Tuning a minibinder against a pyridoxamine 5'-phosphate oxidase domain protein

The starting design is a 63-residue minibinder with four helices, set against a pyridoxamine 5'-phosphate oxidase N-terminal domain-containing protein from Actinomycetes. Every structure and binding outcome here is computed rather than measured.

Target sequence: MPTPTLTALAHERFVSLTTSRRDGRGVATPVWVARDGDALVVITPEGTGKLKRLRHTSRVTLRPCDRRGRVAPDAPTVEGTATVSDDPWTVSRVREILAAKYGLEFRVFMAIERILKRGNPSRAVITIR

Starting binder: DLLFELLDEKGSPATLISLILRFREAYREKNKERAEEIIEEFDKAFPRMSSIVFYDYFDDLQD

Computed backbone of the complex, before any changes:
Amino acid sequence: MPTPTLTALAHERFVSLTTSRRDGRGVATPVWVARDGDALVVITPEGTGKLKRLRHTSRVTLRPCDRRGRVAPDAPTVEGTATVSDDPWTVSRVREILAAKYGLEFRVFMAIERILKRGNPSRAVITIR
Amino acid sequence: DLLFELLDEKGSPATLISLILRFREAYREKNKERAEEIIEEFDKAFPRMSSIVFYDYFDDLQD
């Protein structure tokens, strides 16, 4: 069975992104993804665990998942290398890409987050190649 | 709420707001167990809505 390419995962609505702790233990988090050229992009609030882990280890794995983050036992695993940017232009551009892909769900996400953080948090973009 | 009608959700806006506020408090307290319980309550109450937004912040508690 062929393993999907990294950019083929952009066809998924949800992907489980695994980032590594310093001790090597993986932490899986469901994320929204979009294609940006030959890469995948993820946007996430500053200060979250995945960004802290990526400071130490840039290798990641990705698996398709459902809307609740559940991964089928036989789901494919794709490896990649992540870089992080908080450049405002990059963040704004990627936010637009995700808004176009997710539509109404993106607006619901933003509304919930506004209550959770009492405002609009700073964000970073994770680019996976 | 009109957004809820468009999404065909059966949960109420009041229930949603309550879950958000309780999650926020659990997050502030760094209470991973309580935060996870609230995500599970969300999943049951709003089966058509994604819990992705909560997972961004729950991830922070796992370090």

The binder's fourth helix makes most of the contacts. Its I52, V53, F54 and Y57 lie on a largely hydrophobic surface that includes target F14, W32, F109, I112 and L116, while its acidic end meets target K50, K52 and R53. Binder helix 2 rests against target I112, I115 and L116, and D43 in helix 3 pairs with target R68.

Each mutant below carries one or more swaps in the binder. It is built from, and compared with, the incumbent, meaning the best design so far.

1. Would you expect D43W, I52M and Y57K to loosen this binder's hold on the target? Prediction: Yes, it loosens greatly. No reliable pose emerges, so only the old contacts offer clues. The swaps remove the acid that pairs with target R68, reshape the side chain beside target F14 and W32, and replace a tyrosine that hydrogen-bonds to target E113. Any of these could contribute.

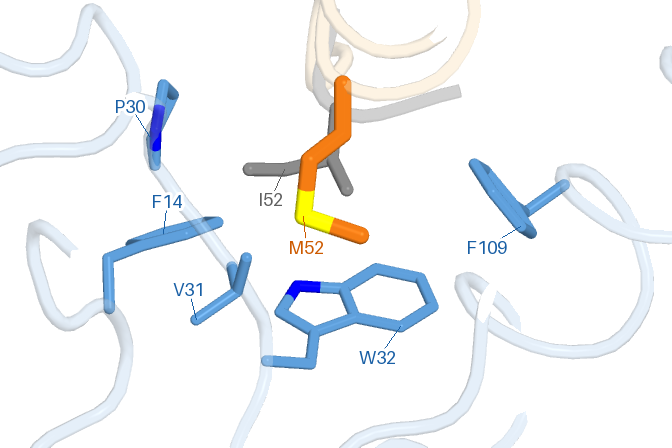
The I52M swap among target F14, P30, V31, W32 and F109, with the old side chain gray, the new one orange and target residues blue. The close-ups each come from a single predicted structure, whose polar contacts are dashed; the text goes by what most predictions agree on, which may be fewer bonds.

2. Is the combination of P47D, I52Q and Q62I neutral as far as binding goes? Prediction: No, it's highly detrimental. The mutant cannot be placed with confidence. In the incumbent, loop residue P47 only grazes target R67, and Q62 lies against target V27. Putting polar glutamine in the greasy surroundings of binder I52 is a plausible culprit, though not an isolated one.

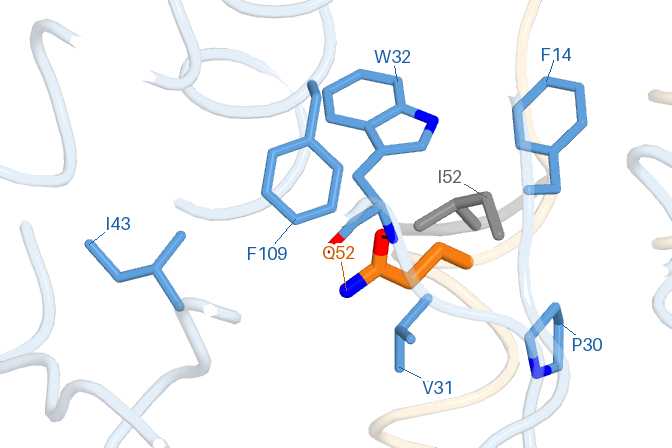
The I52Q swap, with target F14, P30, V31, W32 and F109.

3. Would you expect I52F alone to help this binder engage the target? Prediction: No, it should severely hinder engagement. Isoleucine nestles among target F14, P30, V31, W32 and F109, whereas phenylalanine leaves the binding mode uncertain. Both are hydrophobic, which suggests that the site is selective about size and shape.

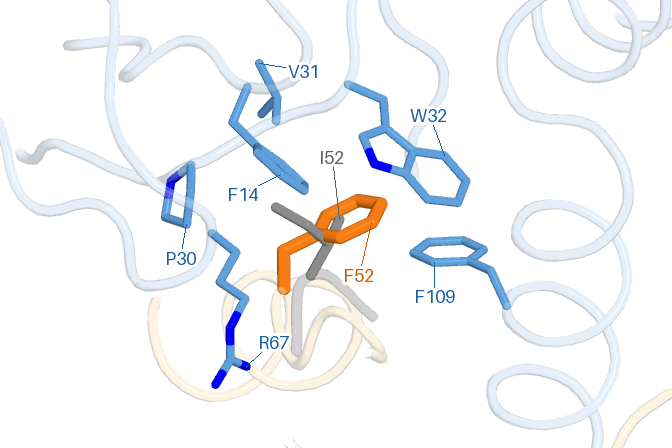
The I52F swap, with target F14, P30, V31, W32, R67 and F109.

4. Is the trio D43Q, P47S and D60S an upgrade? Prediction: No, more of a sidegrade, and the incumbent stays. Binder Q43 gives up the salt bridge to target R68 but keeps its packing and backbone hydrogen bond there. Binder S60 loses the bridge to target K52, and S47 remains peripheral. In this setting, both bridges appear dispensable.

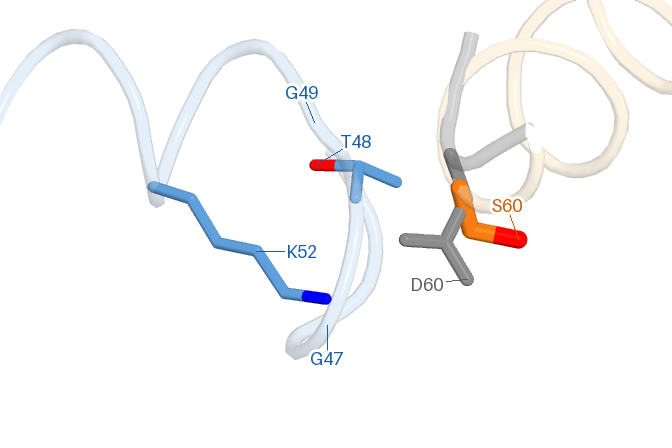
The D60S swap, with target G47, T48, G49 and K52.

5. Does P47L weaken or strengthen binding to the target? Prediction: Neither; it's about steady, and the swap is not kept. Leucine, like proline, only brushes target R67, so its hydrophobic side chain probably finds little to bury against. A new contact between binder L2 and target L104 brings no evident benefit.

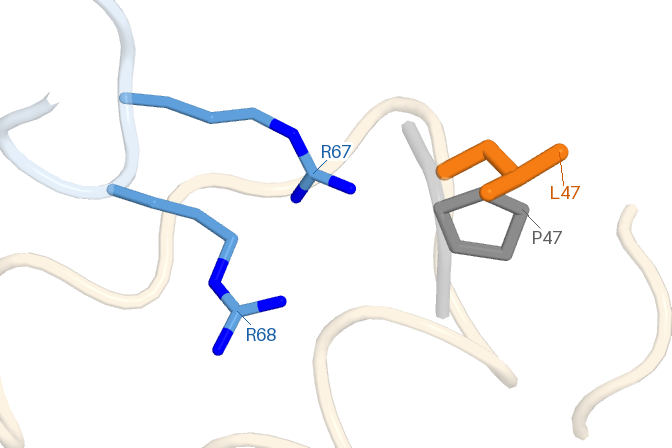
The P47L swap, with target R67 and R68.

6. For binding to the target, is the Y57R mutant an upgrade or a downgrade? Prediction: A steep downgrade. The helix 4 tyrosine lies against target P45, E113, L116 and K117 and hydrogen-bonds to E113. Arginine could in principle pair with that glutamate, yet no trustworthy pose results. Charge seems a poor substitute for the ring and its hydroxyl.

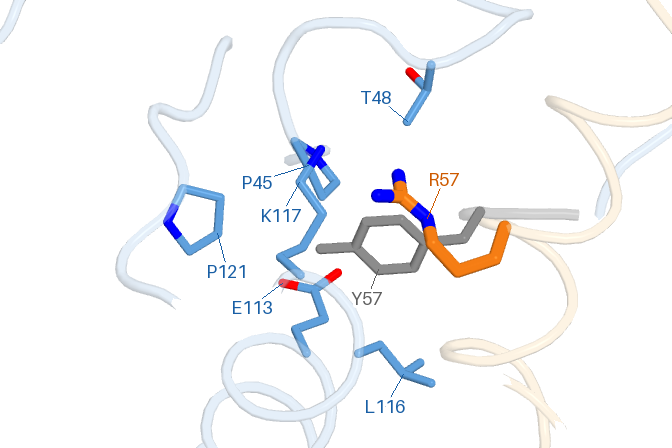
The Y57R swap, with target P45, E113, L116 and K117.

7. Would you expect I20Y, I52F and V53H to loosen the binder's hold? Prediction: Yes, drastically. Three aliphatic side chains, which between them cover target residues including F109, I112 and L116, become bulkier rings, and the docking becomes unreliable. I52F is damaging enough alone, so this says little about the other two.

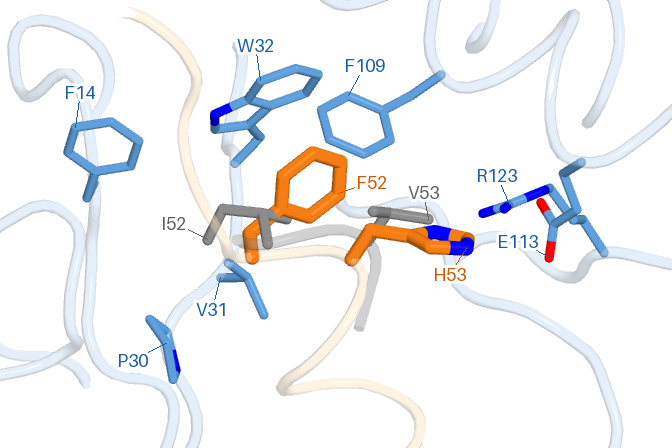
The I52F and V53H swaps, with target F14, W32, F109 and E113.

8. Are R48P, S50F and I52M, taken together, neutral for binding? Prediction: No, they're detrimental. Binder M52 keeps the partners that isoleucine has, and position 48 still only skims target R67. In the loop, F50 meets target V108 and I112 where serine meets F14, and binder F54 loses I112. The new ring may be competing with F54, although no single swap can be blamed.

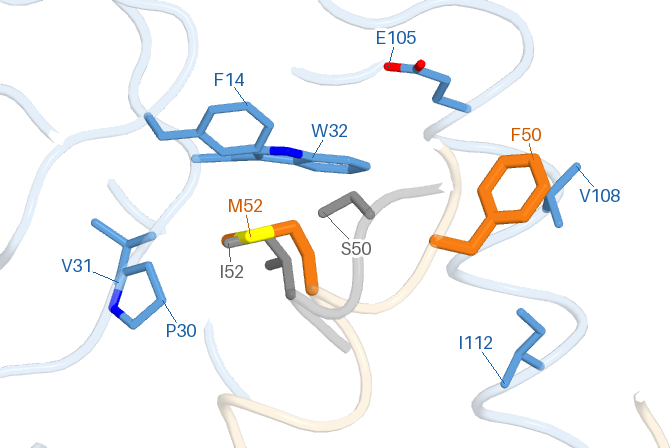
The I52M and S50F swaps, with target F14, W32, V108 and I112.

9. Would you expect F23I, R24Q and R48Y to help the binder engage? Prediction: No, they should hinder it badly. In helix 2, I23 loses phenylalanine's contact with target L116, and Q24 shifts a hydrogen bond from the backbone of target I115 to that of L116. Loop residue Y48 hardly reaches target E105. Despite new contacts around target R67 and R68, binder D56 and Y57 both leave target P45, suggesting a wider disturbance.

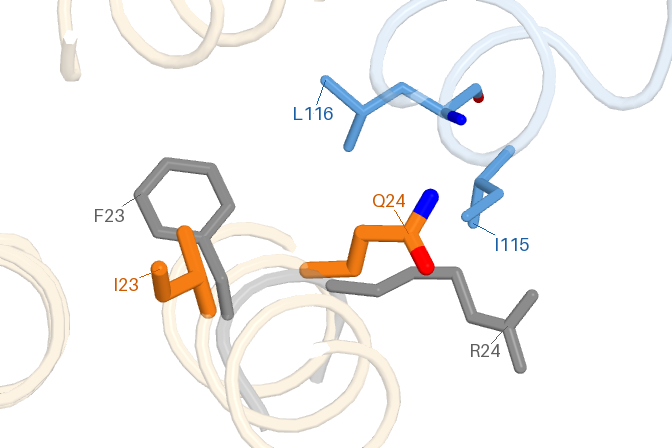
The R24Q and F23I swaps, with target I115 and L116 and the old binder laid onto the new pose.

10. Is R28E an upgrade? Prediction: Yes, an upgrade, and it becomes the incumbent. Arginine at this helix 2 position has no lasting target contact, while glutamate forms a salt bridge with target R118. That arginine also sits near binder R24, so the acid plausibly offsets a crowding of positive charge.

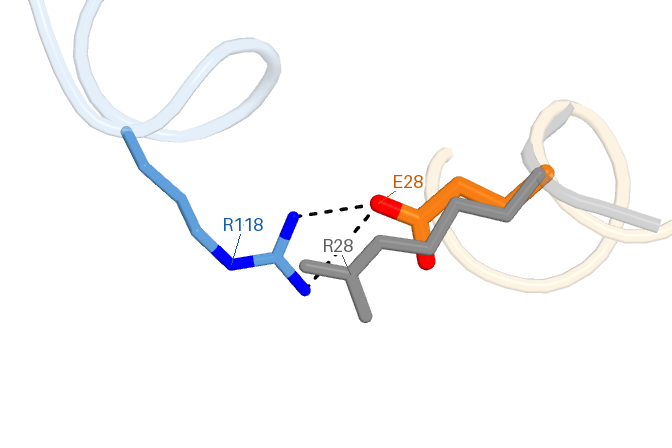
The R28E swap, with target R118.

11. Do D8G, I52V and D56N weaken or strengthen binding? Prediction: Neither; it holds roughly level, and none is carried forward. Loop position 8 stays off the interface, and V52 reaches the same target residues as isoleucine. In helix 4, N56 replaces a salt bridge to target K50 with a hydrogen bond, preserving a polar link.

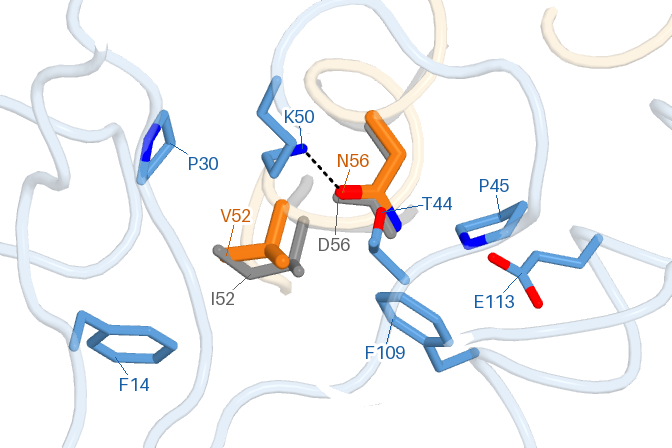
The I52V and D56N swaps, with target F14, P30, P45, K50 and F109.

12. Is I52V by itself an upgrade or a downgrade for binding? Prediction: A downgrade. Valine is one carbon smaller and here loses target V31, so it may underfill the site, even though the binder gains contacts elsewhere. The contrast with mutant 11 suggests that D8G, D56N or both compensate there.

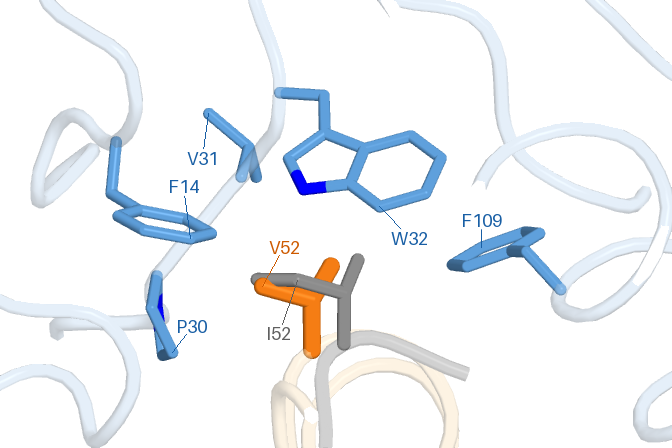
The I52V swap, with target F14, P30, V31, W32 and F109.

13. Would you expect L21K, Y57F and Q62F to loosen the binder's hold? Prediction: Yes, by a wide margin. Binder K21 loses leucine's faint touch on target I115, while F62 retains glutamine's contacts. Lacking a hydroxyl, F57 keeps target L116 and K117 but loses P45 and the hydrogen bond to E113. That makes Y57F the leading suspect, though it is not tested alone.

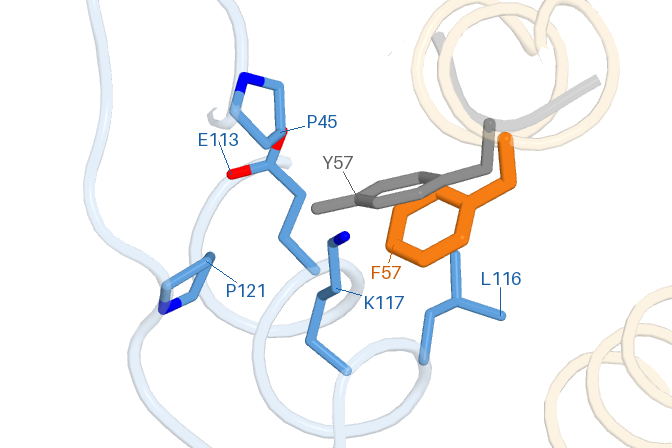
The Y57F swap, with target P45, E113, L116 and K117.

14. Is the set I20A, E28I and D63N a neutral change for binding? Prediction: No, it's detrimental. The small A20 keeps target I115 but no longer reaches I112 or L116. Binder I28 forfeits the bridge to target R118, and terminal N63 holds target R53 by a hydrogen bond in place of a salt bridge. New packing by binder L16 and L21 apparently falls short of covering these losses.

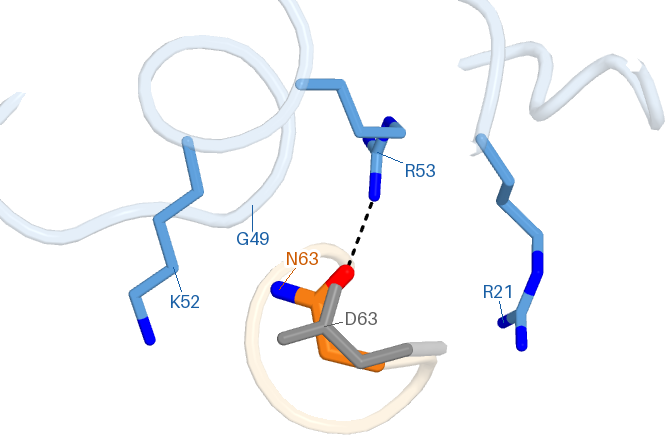
The D63N swap, with target R21, G49, K52 and R53.

15. Would you expect I20T, M49L and D56N to help the binder engage? Prediction: Yes, they should help, and all three join R28E in the incumbent. Binder T20 keeps target I115 and L116, while binder L16 picks up the I112 it leaves. Loop residue L49 still rests on target V108, and both it and P47 gain backbone hydrogen bonds to target R67. Binder N56 leaves target P45 and trades its K50 salt bridge for a hydrogen bond, perhaps also easing repulsion from target E113. The credit cannot be divided.

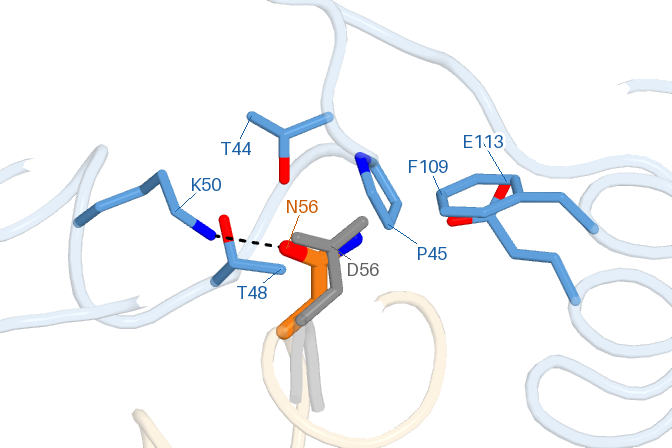
The D56N swap, with target P45, K50, F109 and E113.

16. Is the mutant with F23V, F42E and S50D an upgrade? Prediction: No, a major downgrade. Binder V23 makes contact with target L116, but E42 in helix 3 loses phenylalanine's packing on target I112. Binder D50 gains a salt bridge to target R13 while approaching the like-charged E105. Lost hydrophobic contact and repulsion could both matter.

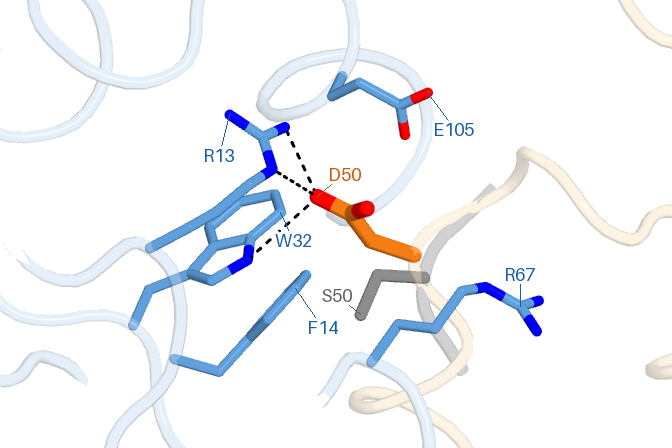
The S50D swap, with target R13, F14, W32 and E105.

17. Does D43Q alone weaken or strengthen binding? Prediction: It weakens it sharply. The incumbent's aspartate bridges both target R67 and R68, and neutral glutamine yields no dependable pose. Mutant 4 tolerates the same swap, but with different companions and in a design where the acid bridges only R68. The interface may have come to rely more on this charge.

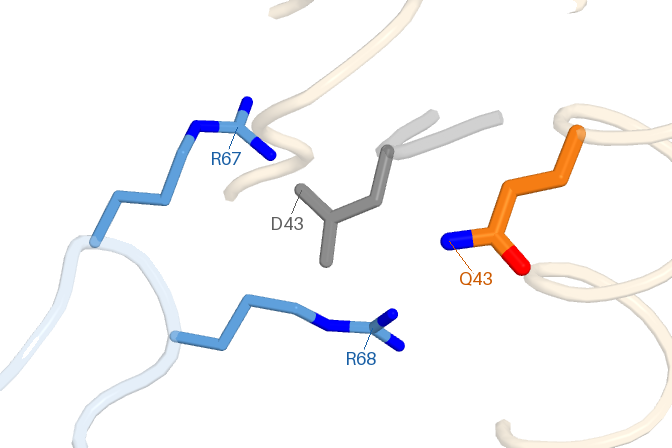
The D43Q swap, with target R67 and R68 and the mutant laid onto the incumbent's pose.

18. For binding, is the D43R mutant an upgrade or a downgrade? Prediction: A large downgrade. There is no convincing pose in which to inspect new contacts. Still, putting a positive side chain beside target R67 and R68 would be expected to turn attraction into repulsion.

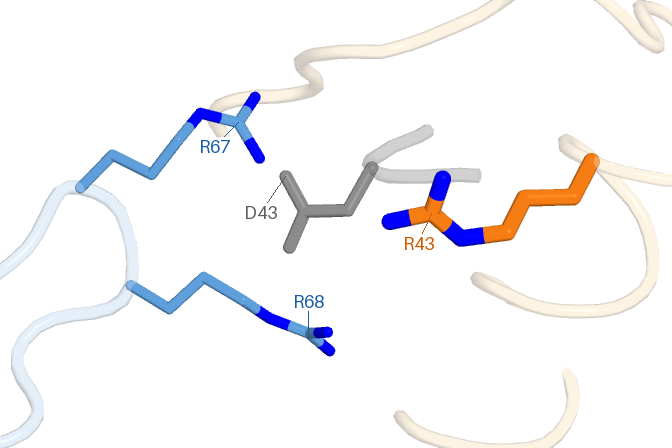
The D43R swap, with target R67 and R68 and the mutant overlaid on the incumbent's pose.

19. Would you expect S50F to loosen the binder's hold? Prediction: Yes, it loosens a great deal. Serine touches target F14, whereas phenylalanine also reaches R13, W32 and E105. Farther away, binder Y55 gains target R68 and binder D59 loses its hydrogen bond to target T29. The ring may nudge helix 4, but the contacts do not readily explain so large a drop.

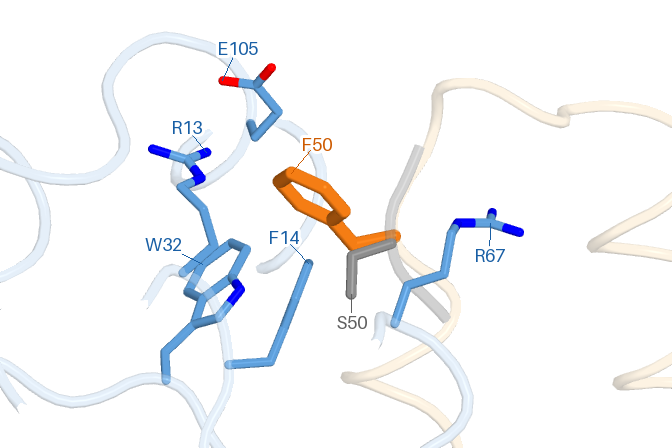
The S50F swap, with target R13, F14, W32 and E105.

The best design overall is mutant 15, carrying I20T, R28E, M49L and D56N. It is predicted to bind far better than the start, and its interface is modelled with confidence.

Final binder: DLLFELLDEKGSPATLISLTLRFREAYEEKNKERAEEIIEEFDKAFPRLSSIVFYNYFDDLQD

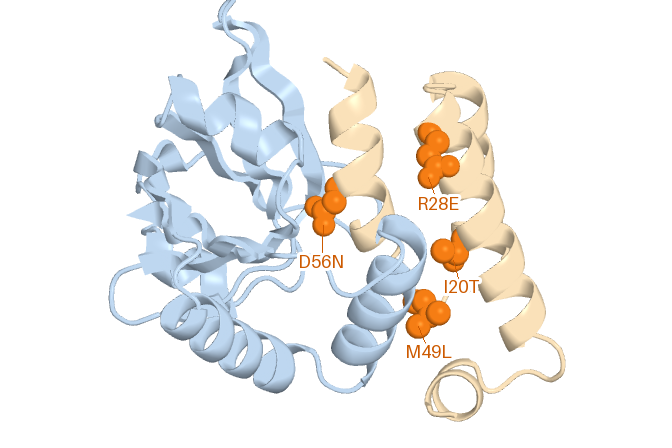
The final complex, with the target pale blue, the binder pale orange and the side chains changed by I20T, R28E, M49L and D56N as orange spheres.

So what does this target want from a binder? The predictions favor a closely fitted helix 4. Binder position 52 does best as isoleucine against target F14, P30, V31 and W32: taken alone, valine costs something and phenylalanine much more. Position 57 favors tyrosine, which supplies both a ring for target L116 and a hydroxyl for E113. Binder L16, F42, V53 and F54 add hydrophobic cover around target I112.

Around that core, the predictions favor acids facing the target's basic residues: binder D43 at R67 and R68, binder E28 at R118, and binder D59 and D63 around R53. Neutral N56 suffices beside target K50, and is favored as a package with T20 and L49, in a design whose loop backbone hydrogen-bonds to target R67.

The changes to avoid, on these predictions, are a ring at binder position 50 or 52, replacement of Y57, and loss or reversal of the charge at 43 once it serves both arginines. Mutants with several swaps also argue, less directly, against glutamine at 52, acids at 42 and 50, and replacing binder F23 and R24 together.